A minibinder against a DUF551 domain-containing protein from Enterobacterales

Target sequence, possibly one domain of the protein: MGKVTFVVEFEDGKEPAVNGHTEILGGRLCRVAWLDVIALDDEGSCNCVHDCLPPGNQQVLLFDANGEGWIIGWRSLWYGPGQVETGEWEWSFQIEGMTDLDITHWAPIPEGPEEL

Starting minibinder, 75 residues: SRERERLEAIADEAYEDAEGLPEEEREDLAQMIRFNLKLQTAAMQRQNVKNYLKVAPEDSEQYAATEVYLERLAQ

Computed backbone of the complex, before any changes:
Amino acid sequence: MGKVTFVVEFEDGKEPAVNGHTEILGGRLCRVAWLDVIALDDEGSCNCVHDCLPPGNQQVLLFDANGEGWIIGWRSLWYGPGQVETGEWEWSFQIEGMTDLDITHWAPIPEGPEEL
Amino acid sequence: SRERERLEAIADEAYEDAEGLPEEEREDLAQMIRFNLKLQTAAMQRQNVKNYLKVAPEDSEQYAATEVYLERLAQ
């Protein structure tokens, strides 16, 4: 069985009531969200690093404004003896030897298509 | 995976090297290795060890053992 997603716009207060018996174009309505989930997905999770930093030591997509575009990297936290965070950190990248980068935004890496 | 197995083998060698250290240094290095193994990739593990060496006592046997661990990760 296939599924199709629609996004439909109504005037505020004129949204139809729906339930588990509702049909759309002869199909069963199986999921409802009170927001445009396609637009939310299209916006992505692009975050300005000045507003919000990624979680430490987590691979993310980093945006380099100096021409590299989206690259894989992470916020690499510094730990000293006893695994005590120093509070210092640096941008680190999967591809070594990258210099002169200006990281301005980040986004989470999507889950892979295969089971982990 | 083969990469995961390689990283674990390198960690085992680092644990063995740590056995000869004073107890406090051995426990600290072992703790760092255990944390490092939680990182997903070799690149992340190398960077974490590099960062540790920036703040660890340079004249300790622990520092020297950690440098060897980094060398193996870099191969």

The target's site lay mostly on strands, with aromatic Trp74, Trp78 and Tyr79, a Gly80-Pro81-Gly82-Gln83 segment, polar Asn57 to Gln59, and acidic Glu90 and Glu96. The binder met it with helices 2 and 3 and the loop between them. All structures and binding outcomes here were computed by a prediction model, not measured. Each trial modified the reference, the best design up to that point, and was compared with it.

Trial 1. Q31M+R46F replaced Gln31 in helix 2, which lay against the target's Gly82 and Gln83, and Arg46 in helix 3, salt-bridged to its Glu96. Predicted affinity was higher, and the variant became the reference. Met31 kept the same partners, Phe46 found no lasting contact, and binder Val55 reached target Gly80. These contacts did not clearly explain the gain, and neither substitution could be credited alone.

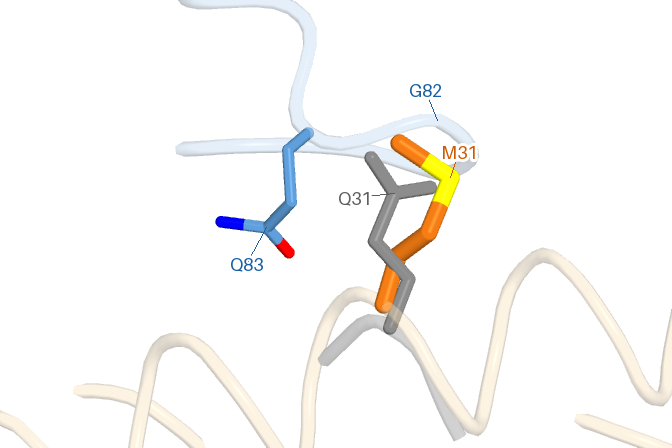
Q31M by target Gly82 and Gln83, with the old side chain gray, the new one orange and target residues blue. The close-ups each come from a single predicted structure, whose polar contacts are dashed; a bond that most other predictions lack is treated as absent in the text.

Trial 2. D28T+F35L altered helix 2, where Asp28 touched target Pro81 and hydrogen-bonded to the Gly82 backbone, and Phe35 rested on target Tyr79 and Gln83. The pair was predicted to destabilize the complex greatly. Leu35 retained both partners, but Thr28 disengaged, and binder Tyr52 and Val55 lost contacts along the target's Gly80-Pro81 stretch. Asp28 may have helped position that segment.

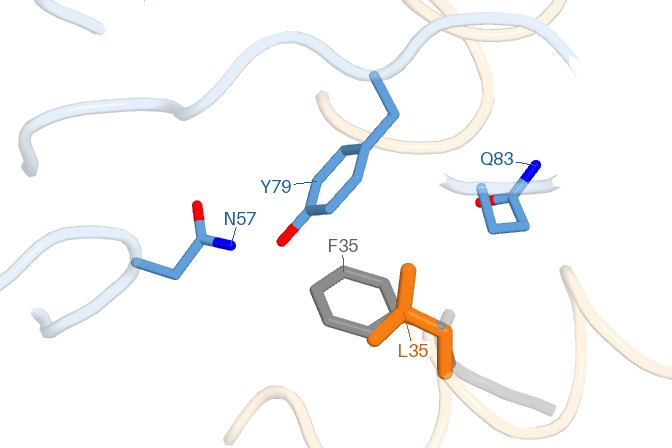
F35L near target Asn57, Tyr79 and Gln83.

Trial 3. L39Q+M44H changed the loop's Leu39, which touched target Asn57, and helix 3's Met44, which spanned target Asn57, Gln58, Gln59 and Trp74. Predicted affinity was far lower. No reliable binding arrangement emerged, perhaps because this patch needed nonpolar side chains despite its amides.

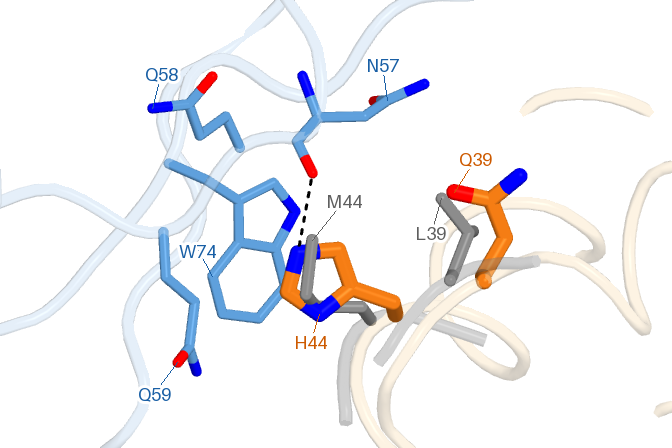
L39Q+M44H with target Asn57, Gln58, Gln59 and Trp74.

Trial 4. M31A+Q62A shortened Met31, seated on target Gly82 and Gln83, and helix 4's Gln62, which grazed target Pro81. The variant had lower predicted affinity. Ala31 scarcely reached Gln83, and binder Asp28 lost its hydrogen bond to Gly82, suggesting that a longer side chain at 31 supported both contacts.

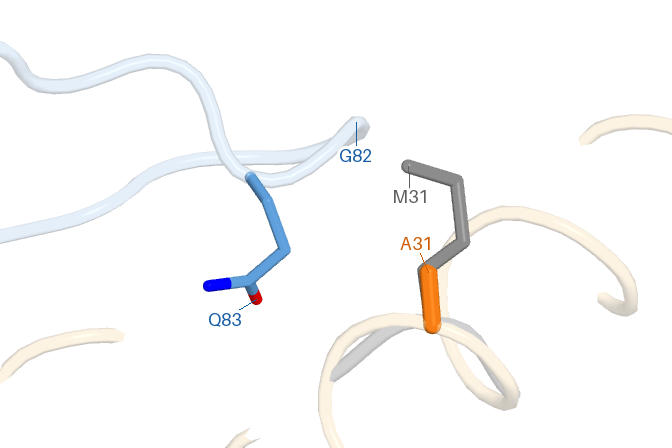
M31A beside target Gly82 and Gln83.

Trial 5. M31E+M44F put an acid where Met31 met target Gly82 and Gln83, and a ring where Met44 met target Asn57 to Gln59 and Trp74. Strong destabilization of the complex was predicted. The binder could not be placed with confidence; either a partly buried charge or a rigid ring might have been responsible.

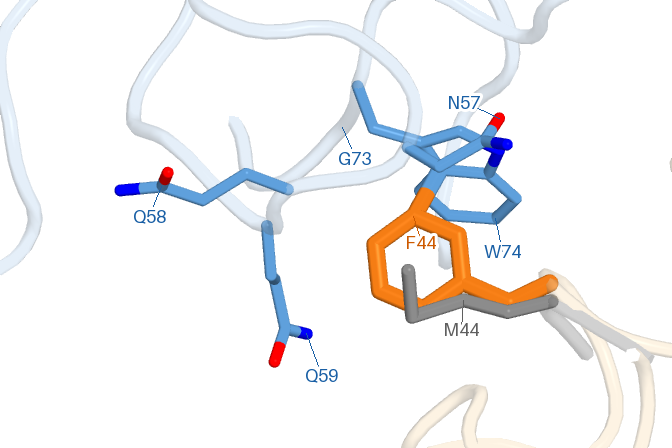
M44F among target Asn57, Gln58, Gln59 and Trp74.

Trial 6. N51L+Y52M exchanged neighbors in helix 3. Asn51 had touched target Trp78 and hydrogen-bonded to Glu90, while Tyr52 covered target Gly80 and Pro81. Predicted affinity was much lower, and the binding geometry was uncertain. Leucine's side chain cannot hydrogen-bond, and methionine has no flat face to offer a proline, so either loss could have mattered.

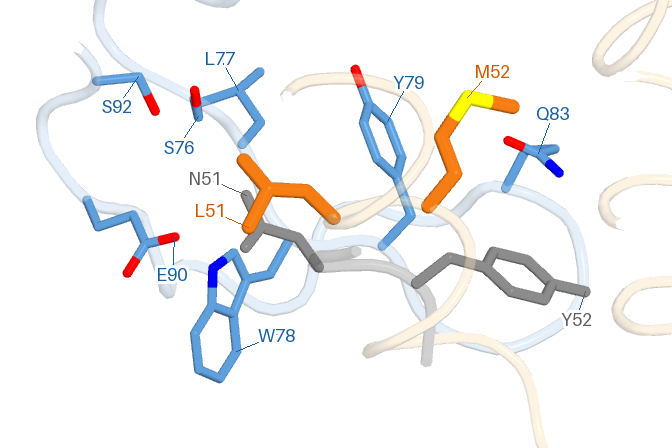
N51L+Y52M near target Ser76, Trp78, Tyr79 and Glu90.

Trial 7. E24K+F46R replaced Glu24 in helix 2 and Phe46, neither in regular contact with the target. This was predicted to stabilize the complex, and both substitutions were carried forward. The restored Arg46 paired again with target Glu96, while Lys24 remained unengaged. The salt bridge was a plausible cause, although added positive charge may also have suited the acidic target more generally.

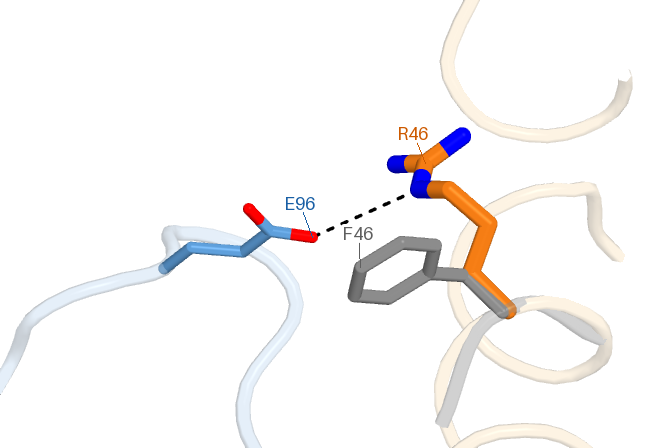
F46R with target Glu96.

Trial 8. M32F+A43V enlarged two marginal contacts, Met32 by target Gln83 and Ala43 by target Trp74 and Gln94. The result was far lower predicted affinity. Phe32 stayed marginal, Val43 pressed against target Trp74, Gln94 and Glu96, and binder Asn51 gained a hydrogen bond to target Glu90. The added contacts did not explain the loss, though crowding near Glu96 was possible.

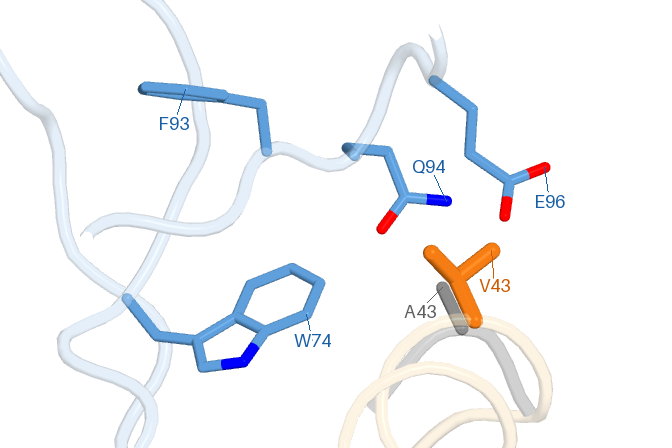
A43V among target Trp74, Phe93, Gln94 and Glu96.

Trial 9. Y52N+V55A trimmed Tyr52, lying over target Gly80 and Pro81, and Val55, against target Gly80 and Thr86. The change was predicted to destabilize the complex severely. Asn52 only brushed the target's Gln83, and Ala55 its Tyr79 and Gly80. Glycine leaves the backbone exposed, and the smaller side chains probably failed to cover it.

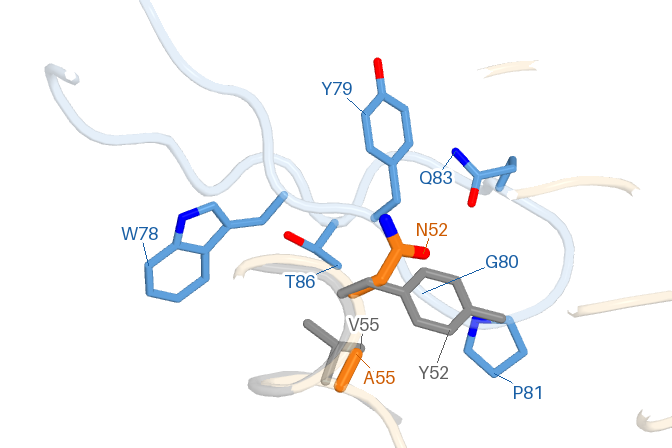
Y52N+V55A facing target Tyr79, Gly80, Pro81, Gln83 and Thr86.

Trial 10. M31R+K54Q changed Met31, on target Gly82 and Gln83, and helix 3's Lys54, which ran along target Trp78 and formed a salt bridge with Glu90. Predicted affinity dropped sharply. Both new residues preserved the packing, but the salt bridge was gone. That loss was a likely contributor, though the charge on Arg31 could not be excluded.

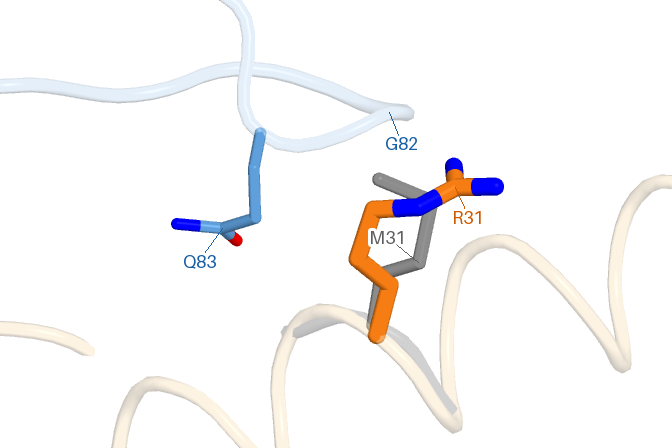
M31R beside target Gly82 and Gln83.

Trial 11. M31Q+T41N returned glutamine to the contact with target Gly82 and Gln83 and replaced the loop's Thr41, which skimmed target Gln59. Predicted affinity was essentially unchanged, so the reference stood. Gln31 kept methionine's partners, and Asn41 hydrogen-bonded to Gln59. Either both substitutions were nearly neutral or their effects cancelled.

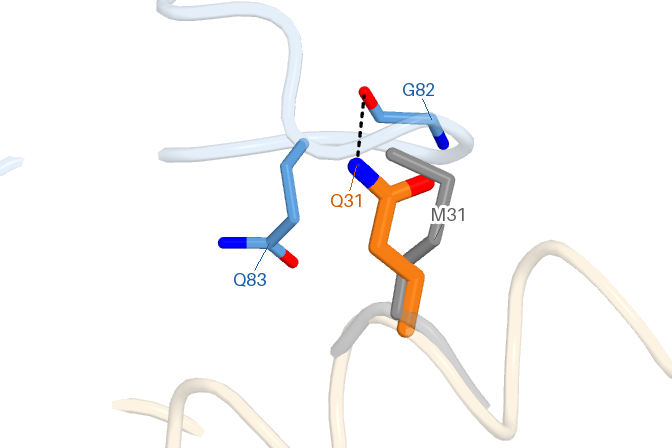
M31Q beside target Gly82 and Gln83.

Trial 12. T41Y+R46L enlarged Thr41, at the edge of target Gln59, and removed the arginine paired with target Glu96. Predicted affinity was far lower, with no dependable model of the complex. Since the binder had tolerated losing Arg46 in trial 1, the bulky tyrosine was a reasonable suspect, though it was not tested alone.

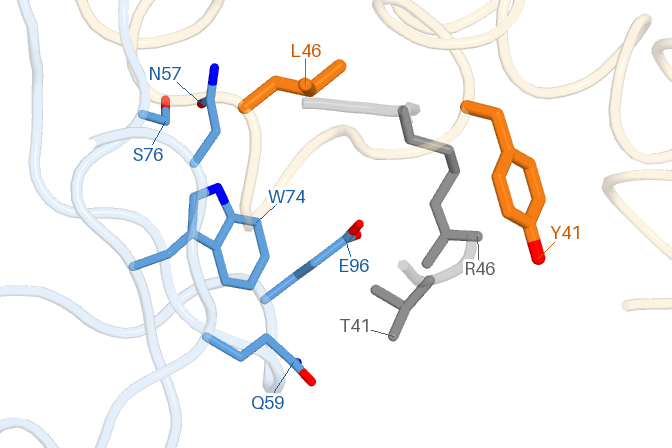
T41Y+R46L overlaid on the reference's pose, near target Asn57, Gln59, Trp74 and Glu96.

Trial 13. M44R+N51S replaced Met44, nestled against target Asn57 to Gln59 and Trp74, and Asn51, which touched target Trp78 and now hydrogen-bonded to Ser76. These substitutions were predicted to destabilize the complex greatly. The binder's placement was unresolved. Burying a charge at 44 may have been costly, and serine may have been too short at 51.

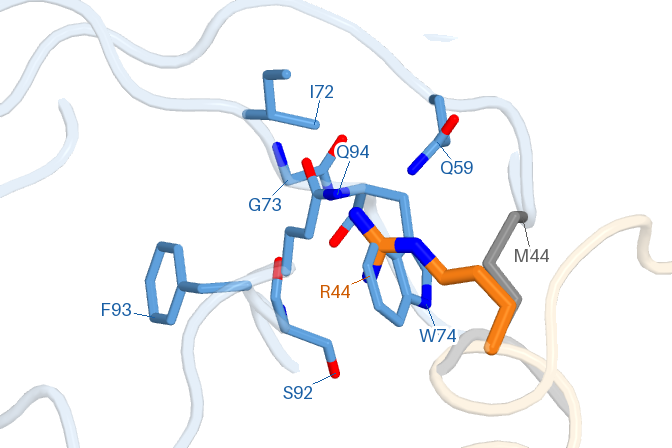
M44R overlaid on the reference's pose, near target Gln59, Trp74, Ser92 and Gln94.

Trial 14. L39G+T41N altered the loop, where Leu39 leaned on target Asn57 and Thr41 lightly touched target Gln59. Much lower predicted affinity followed, without a trustworthy binding geometry. Because T41N had been tolerated in trial 11, glycine was the likelier cause, through lost packing or a looser loop.

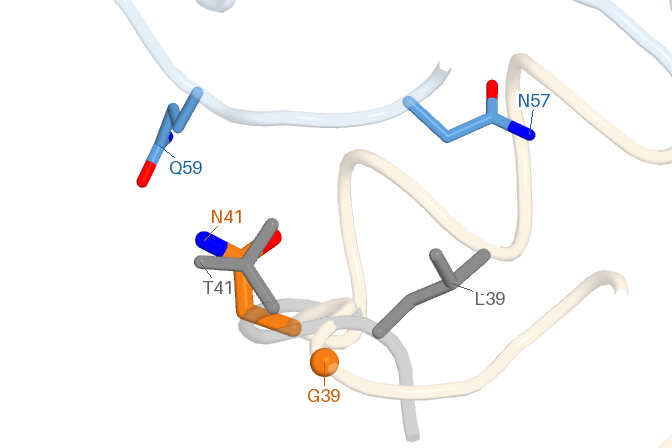
L39G+T41N with target Asn57 and Gln59.

Trial 15. Q40P+K50R changed the loop's Gln40 and helix 3's Lys50, which only just reached target Gln59 and Glu96, respectively. Predicted affinity was higher, making this the reference. Pro40 had no persistent target contact, while Arg50 formed a salt bridge with Glu96. Arginine's longer reach may have helped, as may a loop stiffened by proline.

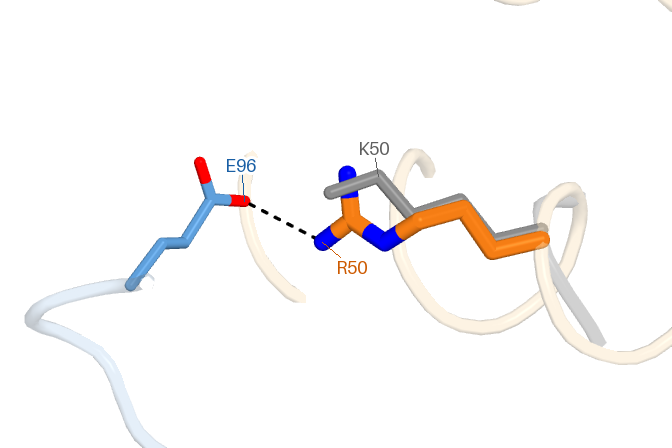
K50R with target Glu96.

Trial 16. F35R+Y52I removed the rings of Phe35, on target Tyr79 and Gln83, and Tyr52, on target Gly80 and Pro81. The pair was predicted to destabilize the complex. Arg35 lay against Gln83 and hydrogen-bonded to its backbone, while Ile52 merely grazed Tyr79 and Gln83. Binder Asp28 and Ala56 both left Pro81, and Asp28 lost its bond to target Gly82. New contacts elsewhere, including a hydrogen bond from binder Asn51 to the target's Leu77 backbone, apparently did not compensate.

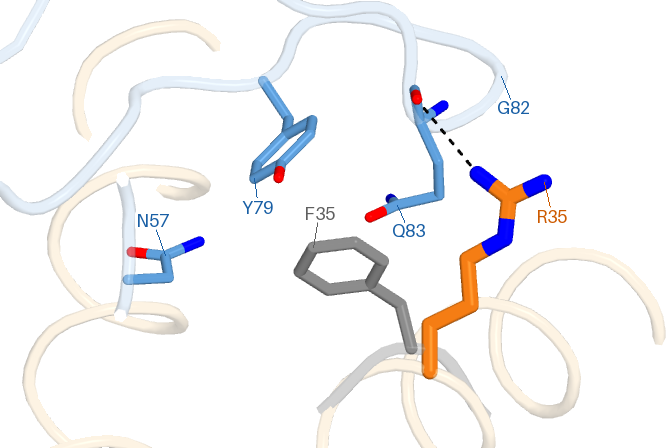
F35R near target Asn57, Tyr79, Gly82 and Gln83.

The best design came from trial 15 and carried E24K+Q31M+Q40P+K50R. Its predicted affinity was far higher than the starting design's, and its interface was modelled with confidence.

Final sequence: SRERERLEAIADEAYEDAEGLPEKEREDLAMMIRFNLKLPTAAMQRQNVRNYLKVAPEDSEQYAATEVYLERLAQ

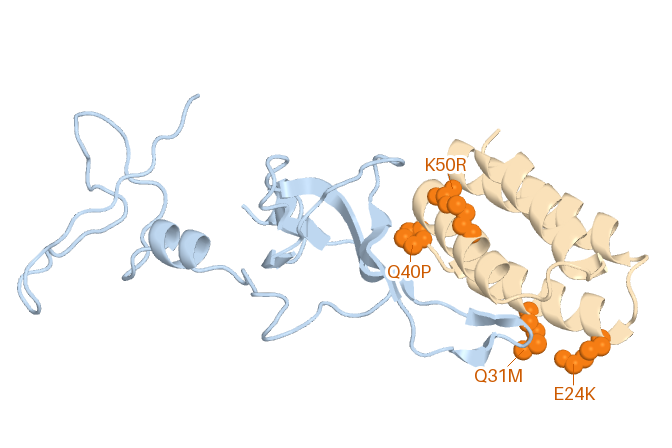
The final complex, with the target pale blue, the binder pale orange and side chains differing from the start as orange spheres.

The predictions favored positive charge on helix 3 opposite the target's acids: Arg46 and Arg50 at Glu96, and Lys54 at Glu90. Binder Gln47 and Asn51 added hydrogen bonds to target Glu90 and Ser76, respectively. Along the target's Tyr79-to-Gln83 stretch, the favored binder offered aromatic Phe35 and Tyr52, nonpolar Val55, a long uncharged residue at 31, and Asp28 to bond with the backbone. Nonpolar Leu39 and flexible Met44 suited the patch around target Asn57 and Trp74.

Since substitutions came in pairs, preferences at single positions remained inferences. The predictions disfavored designs that lost the rings at binder positions 35 or 52, shortened or charged 31, put a ring or charge at 44, made 39 polar or glycine, or added bulk at 32, 41 and 43.